# Editing a nanobody against a thioesterase-like protein

The target was a fluoroacetyl-CoA-specific thioesterase-like domain-containing protein from Sulfurovum sp.; the sequence may represent one domain. The site consisted mainly of β-strands, with adjoining loops.

Target sequence: MKCKKYNEIFKVQLDDCISDIDSTLPDVLGTYTIVKWMEIVSAKLINQELDNQRYISVGKEVNIEHLAMVKLGEELVFISEILEQNKKEVHFSIRAMFGEKEIARASHVRSIVPLKIVERMMR

Starting nanobody: QVQLQESGGGLVQSGGSLRLSCAASRNTEDIVIMGWYRQAPGNQRELVASISVLGSTYYVDSVKGRFTISRDIAENTVYLQMNSLNPEDTAVYYCKGIEISRGREYKYWGKGTQVTVSS

Modelled complex:
């Protein structure tokens, strides 16, 4: 059975907070970390179906709304879904929740790229 | 469409305990957050506790340490264990579910169950 959803819990650590990039700022979760976690859950979701010996997924587009602040030590549930996919692209919907509070929502596009093209580019 | 049915309410003396149950009409795998709200007469409905599909929990300060939310995935049921009850806990308790499916959010409410704590 193909999995079209993937969920994961992340706990906010100090290096996930905006204070890590500017020590004058409070210990609240950075938007950039939310984006990182959204990419992680999306990649894990598509990797359940992808022939990883031949293909990888790479981020192409993220459109995020950061709706609420979250403090150091709080736990978020990330809920990811594949909305559409073809051989070249996968489109995701992701939400981050603290309790019933929506912390962030995003649309995300990942490109499916042949691994040997990536390896050739890295030479 | 999900129907939520609460049970377990009733009359209890101050210091007592009750266990509320909320049964869902189908598999709750897509119901990413389930929770309990309460409403006393003349007040707004307020969040009490919630639990995610992965088991993470949240409690409002007034119930921390006294109430425990849990879920039984096999029975499609969420529970609220309420200990050390006091008269201020008297309210109608409602079960709520938040489903996220195909990029859309759906909210479901139960009909409520009365909890009355006598002094």
């Amino acid at each position: 059975m193909k999995c079209k959803k993937y969920n994961e819990i992340f706990k906010v650590q100090l290096d996930d907070c905006i204070s890590d990039i500017d020590s004058t700022l409070p210990d609240v979760l950075g938007t950039y970390t939310i984006v990182k976690w959204m990419e992680i859950v999306s990649a894990k979701l598509i990797n359940q179906e992808l022939d990883n010996q031949r293909y990888i997924s790479v981020g192409k587009e993220v459109n995020i709304e950061h709706l609420a602040m979250v403090k150091l030590g709080e736990e978020l549930v990330f809920i990811s879904e594949i909305l559409e996919q073809n051989k070249k692209e996968v489109h995701f919907s992701i939400r981050a929740m603290f309790g019933e509070k929506e912390i962030a929502r995003a649309s995300h596009v990942r490109s499916i790229v042949p691994l040997k093209i990536v390896e050739r580019m890295m030479r | 469409q999900v129907q939520l049915q609460e049970s377990g309410g009733g009359l209890v003396q101050s210091g007592g305990s009750l266990r509320l149950s909320c049964a869902a009409s189908r598999n709750t795998e897509d119901i990413v957050i389930m929770g309990w709200y309460r409403q006393a007469p003349g007040n707004q409905r307020e969040l009490v506790a919630s639990i995610s599909v992965l088991g993470s929990t949240y409690y409002v300060d007034s119930v921390k340490g006294r109430f425990t939310i849990s879920r039984d995935i096999a029975e499609n049921t969420v529970y609220l264990q309420m200990n050390s009850l006091n008269p201020e806990d008297t309210a109608v308790y409602y079960c709520k579910g938040i489903e996220i499916s195909r990029g859309r959010e759906y909210k479901y409410w139960g009909k409520g169950t009365q909890v009355t704590v006598s002094s």

Residues were numbered sequentially along each chain, without an antibody numbering scheme. All structures and binding effects were computed, and none was measured. Each trial applied a pair of edits to the reference, the best nanobody so far, beginning with the starting design.

## Trial 1

Ser50Arg with Ile98Thr gave a much poorer predicted binder, with no reliable placement on the target. In the reference, Ser50 in CDR2 grazed target Gly99 and Glu100, while Ile98 in CDR3 rested against Glu100. Arginine may have crowded this loop, or threonine offered too little nonpolar surface.

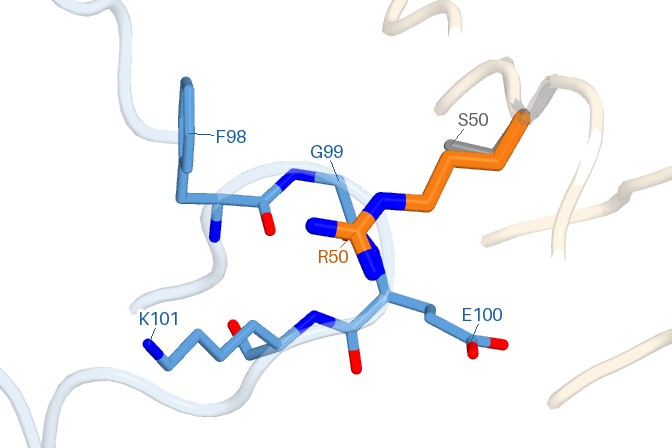
Ser50Arg, overlaid on the reference pose near target Phe98 to Lys101, with the old side chain gray, the new one orange and target residues blue. Only one of the repeated predictions is pictured each time, with dashes for its possible hydrogen bonds; the text goes by what most predictions agree on, which may be fewer bonds.

## Trial 2

With Ser50Tyr and Gly103Tyr, the modelled interface deteriorated sharply and no dependable pose emerged. The backbone of Gly103 in CDR3 had hydrogen-bonded to target Glu81 and Arg95. An aromatic ring may have disturbed that arrangement, and Tyr50 was also far bulkier than the serine it replaced.

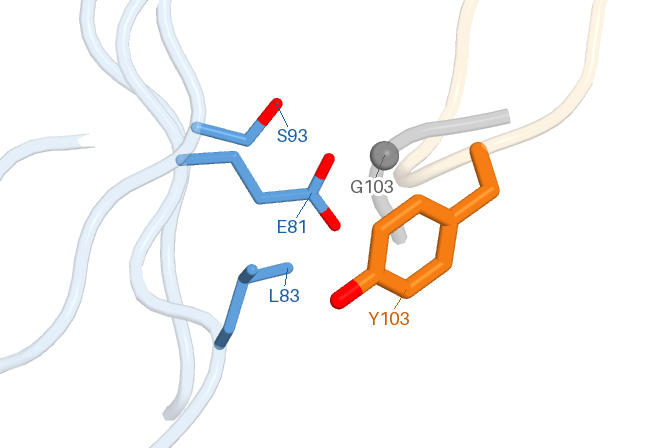
Gly103Tyr near target Glu81, Leu83 and Ser93.

## Trial 3

Ile100Asn and Arg102His, both in CDR3, were expected to hurt greatly, and the complex could not be modelled with confidence. Ile100 had lain against target Ile79 and Arg95, a nonpolar role that asparagine probably filled poorly. The backbones of Ile100 and Arg102 had also bonded to target Lys5 and Glu81, respectively.

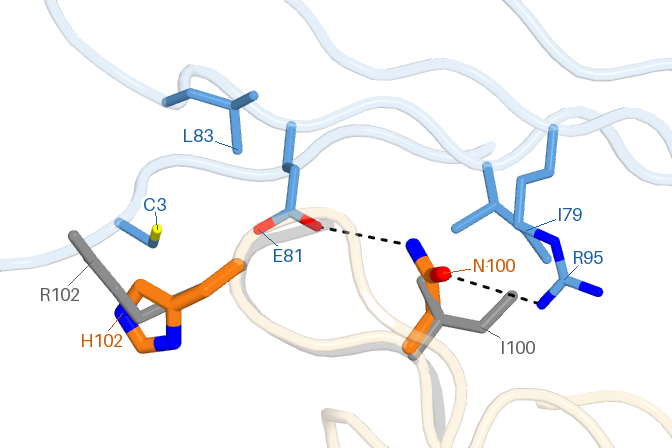
Ile100Asn and Arg102His near target Ile79, Glu81 and Arg95.

## Trial 4

The modelled interface improved with Val53Ile and Glu105Met, and this variant became the reference. Position 53 in CDR2 only brushed target Asn7 before and after. In CDR3, Glu105 had hardly reached target Arg95, whereas methionine lay across Arg95, Met97 and Glu102. Added nonpolar contact and the removal of a negative charge near Glu102 were plausible causes, although neither edit was tested alone.

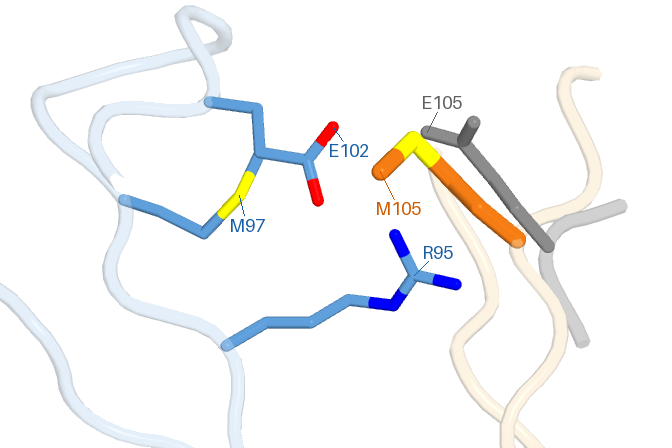
Glu105Met near target Arg95, Met97 and Glu102.

## Trial 5

The variant carrying Ile33Thr and Ile53Arg was predicted to bind much more weakly, and its position was uncertain. Ile33 in CDR1 had leaned on target Gly99 and Glu100, and threonine offered less hydrophobic surface. Arg53 introduced bulk and charge where isoleucine had only skimmed target Asn7.

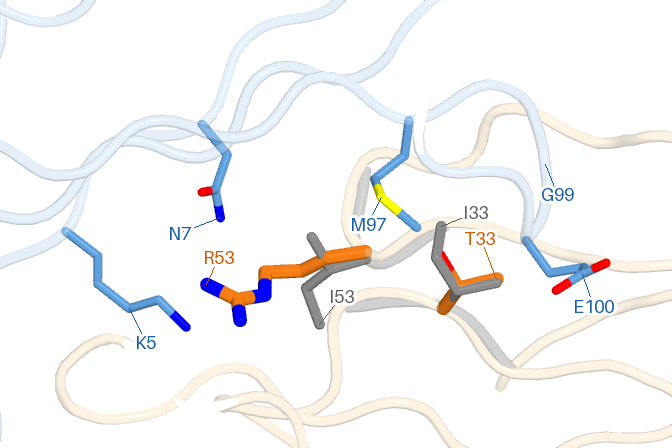
Ile33Thr and Ile53Arg, overlaid on the reference pose near target Lys5, Asn7, Gly99 and Glu100.

## Trial 6

Asp30Trp with Ser101Lys produced a far poorer predicted binder that lacked a credible pose. Asp30 in CDR1 had formed a salt bridge with target Lys5, which tryptophan could not replace. Ser101 in CDR3 had made only marginal contact with target Glu81, so the lost charge pair was the more evident suspect.

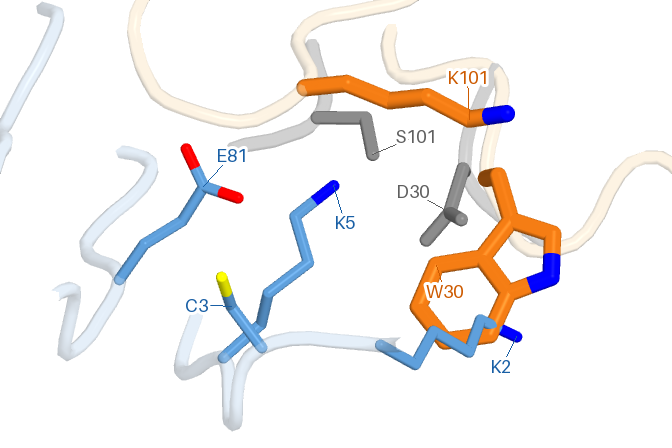
Asp30Trp and Ser101Lys, overlaid on the reference pose near target Lys2, Lys5 and Glu81.

## Trial 7

Ile33Arg and Ile100Asn were expected to hurt severely, again leaving the placement unresolved. Polar side chains replaced the isoleucines that had met target Gly99 and Glu100 (from position 33) and Ile79 and Arg95 (from position 100). As in trial 3, asparagine may have been a poor partner for the hydrophobic Ile79.

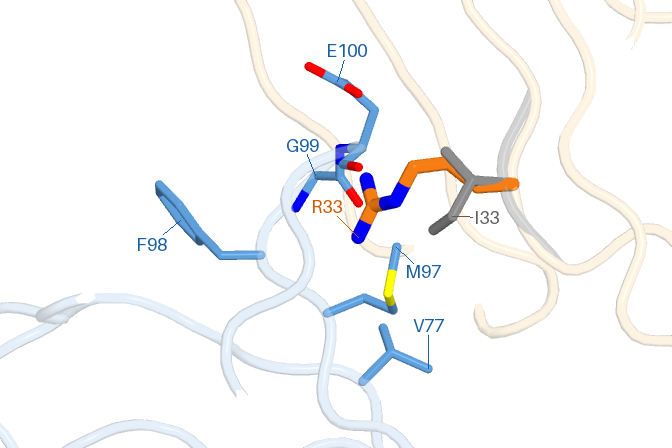
Ile33Arg, overlaid on the reference pose near target Met97, Gly99 and Glu100.

## Trial 8

Tyr58Ile with Lys96Leu yielded a better predicted binder, and both edits were carried forward. In CDR2, Ile58 settled against target Phe98, which tyrosine had only grazed in the reference. In CDR3, Leu96 replaced a salt bridge to target Glu100 with close nonpolar contact, while Ile33 lost touch with that glutamate. The result suggested that hydrophobic fit around this loop could outweigh a charge pair.

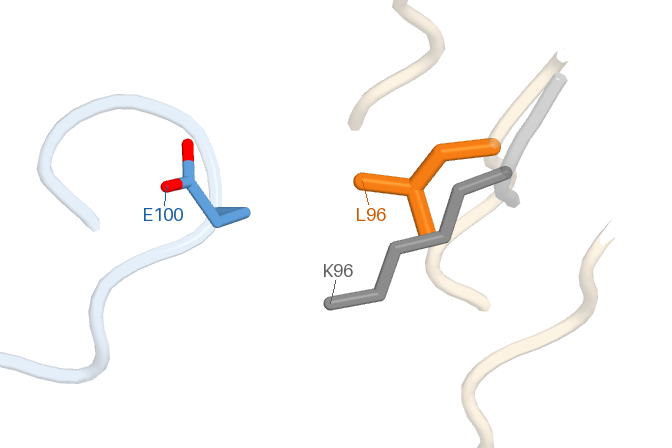
Lys96Leu beside target Glu100.

## Trial 9

After Ser56Thr and Ser101His, the modelled interface deteriorated greatly, with no trustworthy pose. Ser56 in CDR2 had sat against target Ile9, and Ser101 had lightly touched target Lys5 and Glu81. Both replacements were larger, but these contacts did not explain so large an effect.

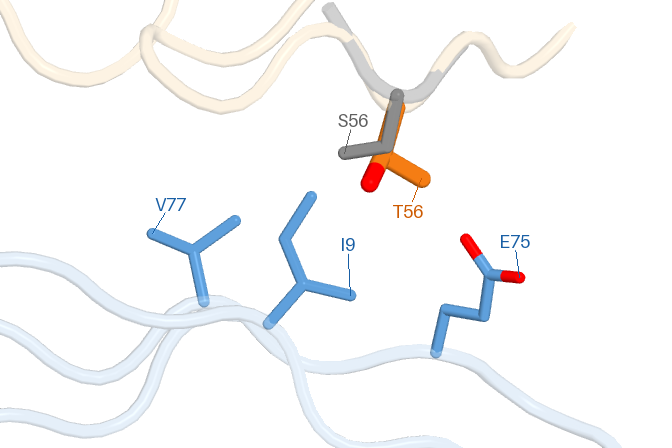
Ser56Thr, overlaid on the reference pose near target Ile9, Glu75 and Val77.

## Trial 10

With Ile33Tyr and Ser101Arg, the nanobody was predicted to bind more weakly. Tyr33 kept isoleucine's contact with target Gly99 and extended to Glu100. Arg101, like serine, scarcely reached target Glu81 and formed no salt bridge, while the faint contact with Lys5 disappeared. The cause of the decline was unclear.

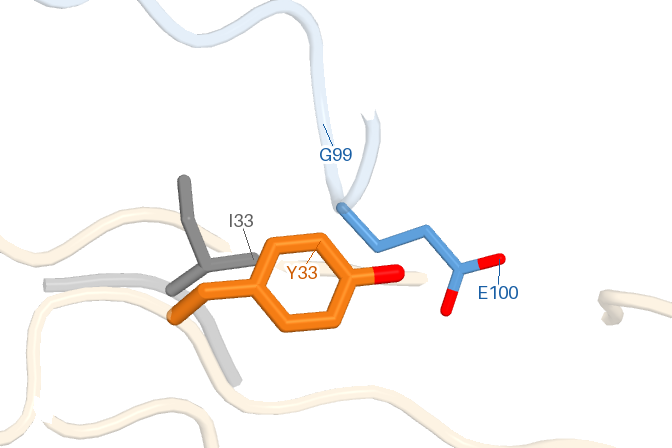
Ile33Tyr beside target Gly99 and Glu100.

## Trial 11

Ser52Thr and Leu54Thr, both in CDR2, were expected to help, and the variant became the reference. Ser52 had only brushed target Ile9 and Val77; Thr52 hydrogen-bonded to Asn7 and fitted against Asn7 and Val77. Position 54 exchanged leucine's contacts with target Asn7, Glu8 and Ile9 for a hydrogen bond to Asn7. Threonine's hydroxyl and methyl groups appeared to suit an amide lying beside a hydrophobic residue.

Contacts also shifted elsewhere. Binder Glu29 gained a salt bridge to target Lys2, and Ile33 moved from target Gly99 to Val77 and Met97. Binder Tyr37 lost a hydrogen bond to target Glu100, and Ile58 left target Phe98.

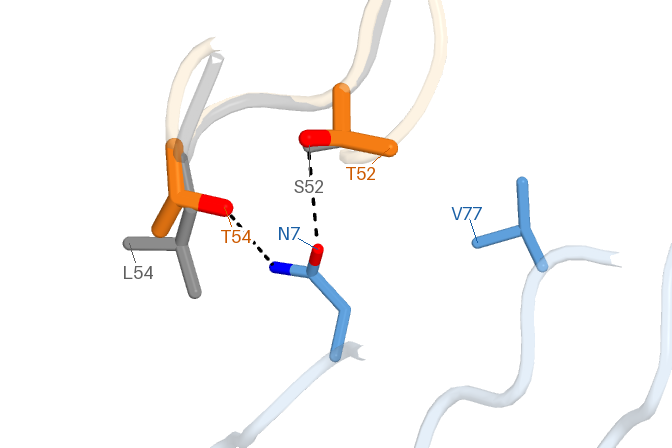
Ser52Thr and Leu54Thr near target Asn7 and Val77, with the old binder overlaid on the new pose.

## Trial 12

Ile58Tyr with Arg102Asn made a poorer predicted binder. Tyr58 retained contact with target Glu75 but traded Ile9 for Phe98. Asn102 kept the backbone hydrogen bond to target Glu81 but lost arginine's bond to the backbone of Met1. Either loss could have contributed.

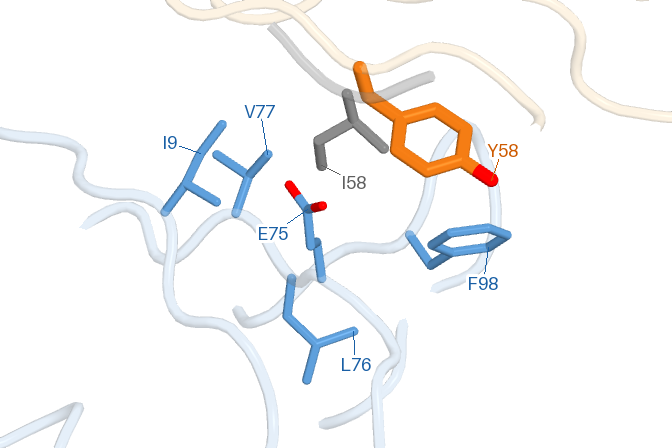
Ile58Tyr near target Ile9, Glu75 and Phe98.

## Trial 13

The modelled interface deteriorated markedly with Arg102Tyr and Met105Arg. Arg105 preserved methionine's contacts with target Arg95 and Met97 and formed a salt bridge with Glu102, but its positive charge close to Arg95 was probably unfavorable. Tyr102 kept the backbone bond to target Glu81 and lost the bond to Met1. Binder Glu29 also lost its salt bridge to target Lys2, and binder Lys107 its hydrogen bond to the target Glu100 backbone.

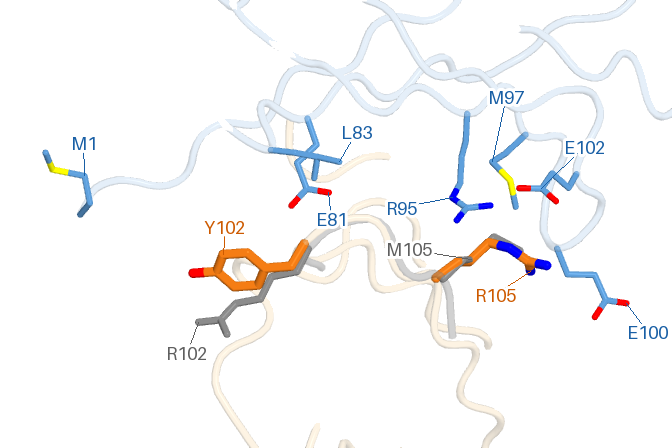
Met105Arg and Arg102Tyr near target Met1, Glu81, Arg95 and Glu102.

## Trial 14

Leu96Lys and Met105Arg were expected to hurt substantially, and no convincing pose was found. Leu96 had nestled against target Gly99 and Glu100, and Met105 against Arg95, Met97 and Glu102. Lys96 had been compatible with a defined pose in earlier references, so repulsion between Arg105 and target Arg95 was again a plausible contributor.

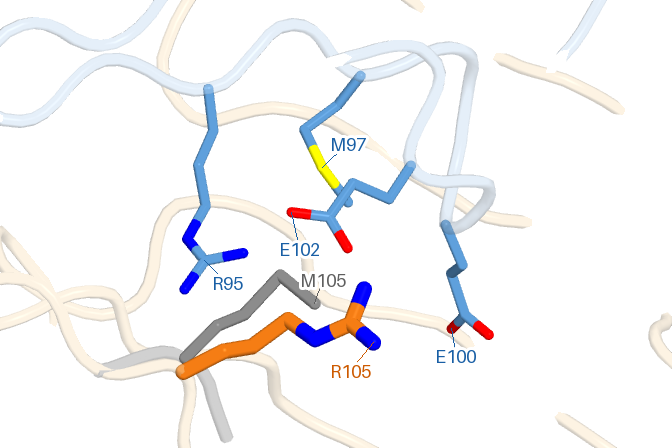
Met105Arg near target Arg95, Met97 and Glu102.

## Trial 15

Ser101Gln with Arg102Asn left predicted binding essentially unchanged, and the reference was retained. Gln101 remained at the fringe of target Glu81, and Asn102 kept the backbone bond to it. The bond to target Met1 and the salt bridge from binder Glu29 to target Lys2 were lost, so both appeared dispensable. This pointed toward Ile58Tyr as the main liability in trial 12, unless Gln101 compensated here.

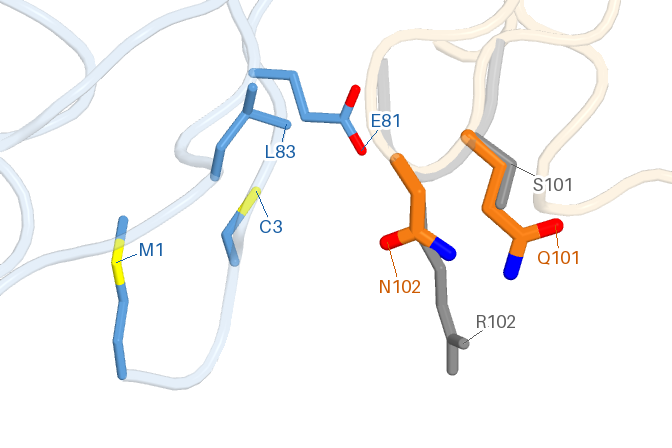
Arg102Asn and Ser101Gln near target Met1, Cys3 and Glu81.

## Trial 16

Ile33Met and Arg102Ile gave a nanobody predicted to bind far more weakly. Met33 abandoned target Val77 and Met97 for Gly99, with which binder Leu96 lost contact. Ile102 retained the backbone bond to target Glu81 but not the bond to Met1. Since the latter had seemed dispensable, the lost hydrophobic contacts at position 33 were a likelier explanation.

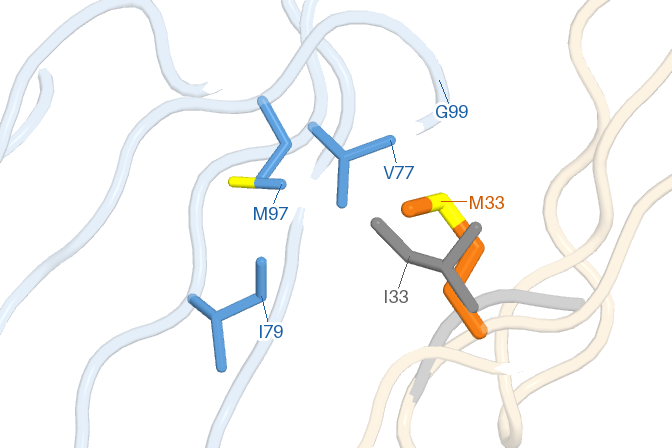
Ile33Met near target Val77, Met97 and Gly99.

## Trial 17

Thr52Met with Arg102Lys was expected to hurt. Met52 still met target Asn7 and Val77 but lacked threonine's hydrogen bond to Asn7, suggesting that the hydroxyl mattered. Lys102 kept the bond to target Glu81 and lost that to Met1. Binder Leu47, Ser56 and Leu96 also parted from target Phe98, Ile9 and Gly99, respectively.

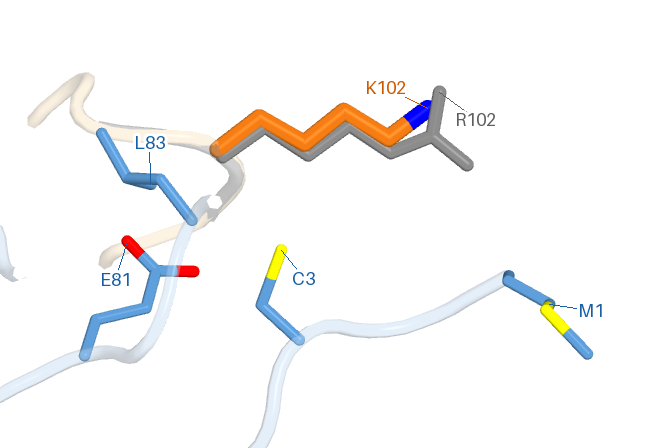
Arg102Lys near target Met1, Cys3 and Glu81.

## Trial 18

The variant with Ser56Phe and Gly103Phe was a much poorer predicted binder. Phe56 added target Glu8 to serine's contact with Ile9. Phe103 reached target Leu83 and kept the backbone bond to Arg95, but lost glycine's bond to Glu81. Binder Arg102 gained a bond to the target Leu83 backbone, while Leu96 left target Gly99. The rings may have added contact at the cost of backbone fit.

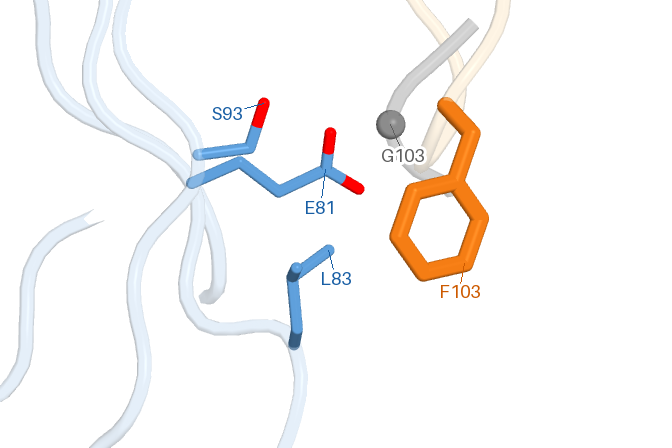
Gly103Phe near target Glu81, Leu83 and Ser93.

## Final design

The best design came from trial 11 and carried Ser52Thr, Val53Ile, Leu54Thr, Tyr58Ile, Lys96Leu and Glu105Met. It was predicted to bind far more tightly than the starting nanobody, and its interface was modelled with confidence.

Final nanobody: QVQLQESGGGLVQSGGSLRLSCAASRNTEDIVIMGWYRQAPGNQRELVASITITGSTIYVDSVKGRFTISRDIAENTVYLQMNSLNPEDTAVYYCLGIEISRGRMYKYWGKGTQVTVSS

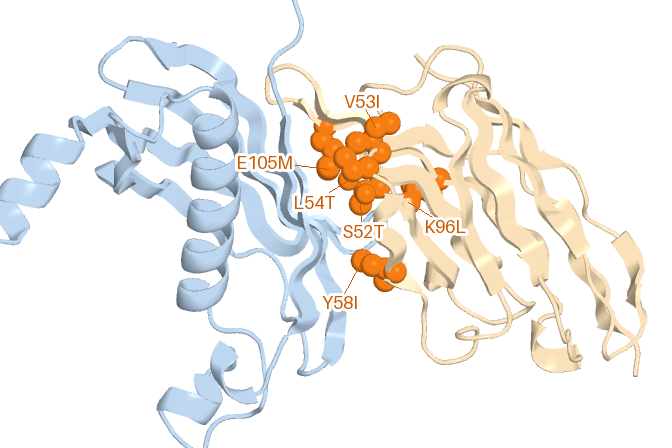
The final complex, with the target pale blue, the binder pale orange and side chains that differ from the start as orange spheres.

## What the predictions favored

Because edits came in pairs, preferences at single positions remained inferences. The predictions favored aliphatic side chains across the target's strands: Ile33 on Val77 and Met97, Val32 and Ile100 on Ile79, Ile58 on Ile9, and Met105 along Arg95 and Met97. The target's Phe98–Glu100 segment was covered by binder Leu96 and Ile98, together with framework Tyr37, Leu47 and Trp109, while binder Lys107 formed a salt bridge with Glu100.

The favored polar contacts were small hydroxyl-bearing residues at binder positions 52 and 54 for target Asn7, an acid at 30 for target Lys5, and backbone hydrogen bonds from positions 102 and 103 to target Glu81 and, for Gly103, Arg95. Contacts with target Met1 and Lys2 seemed less important.

The predictions argued against a positive charge at binder position 105, polar replacements for Ile33 or Ile100, aromatic rings in place of Gly103, and larger side chains at 50 or 56.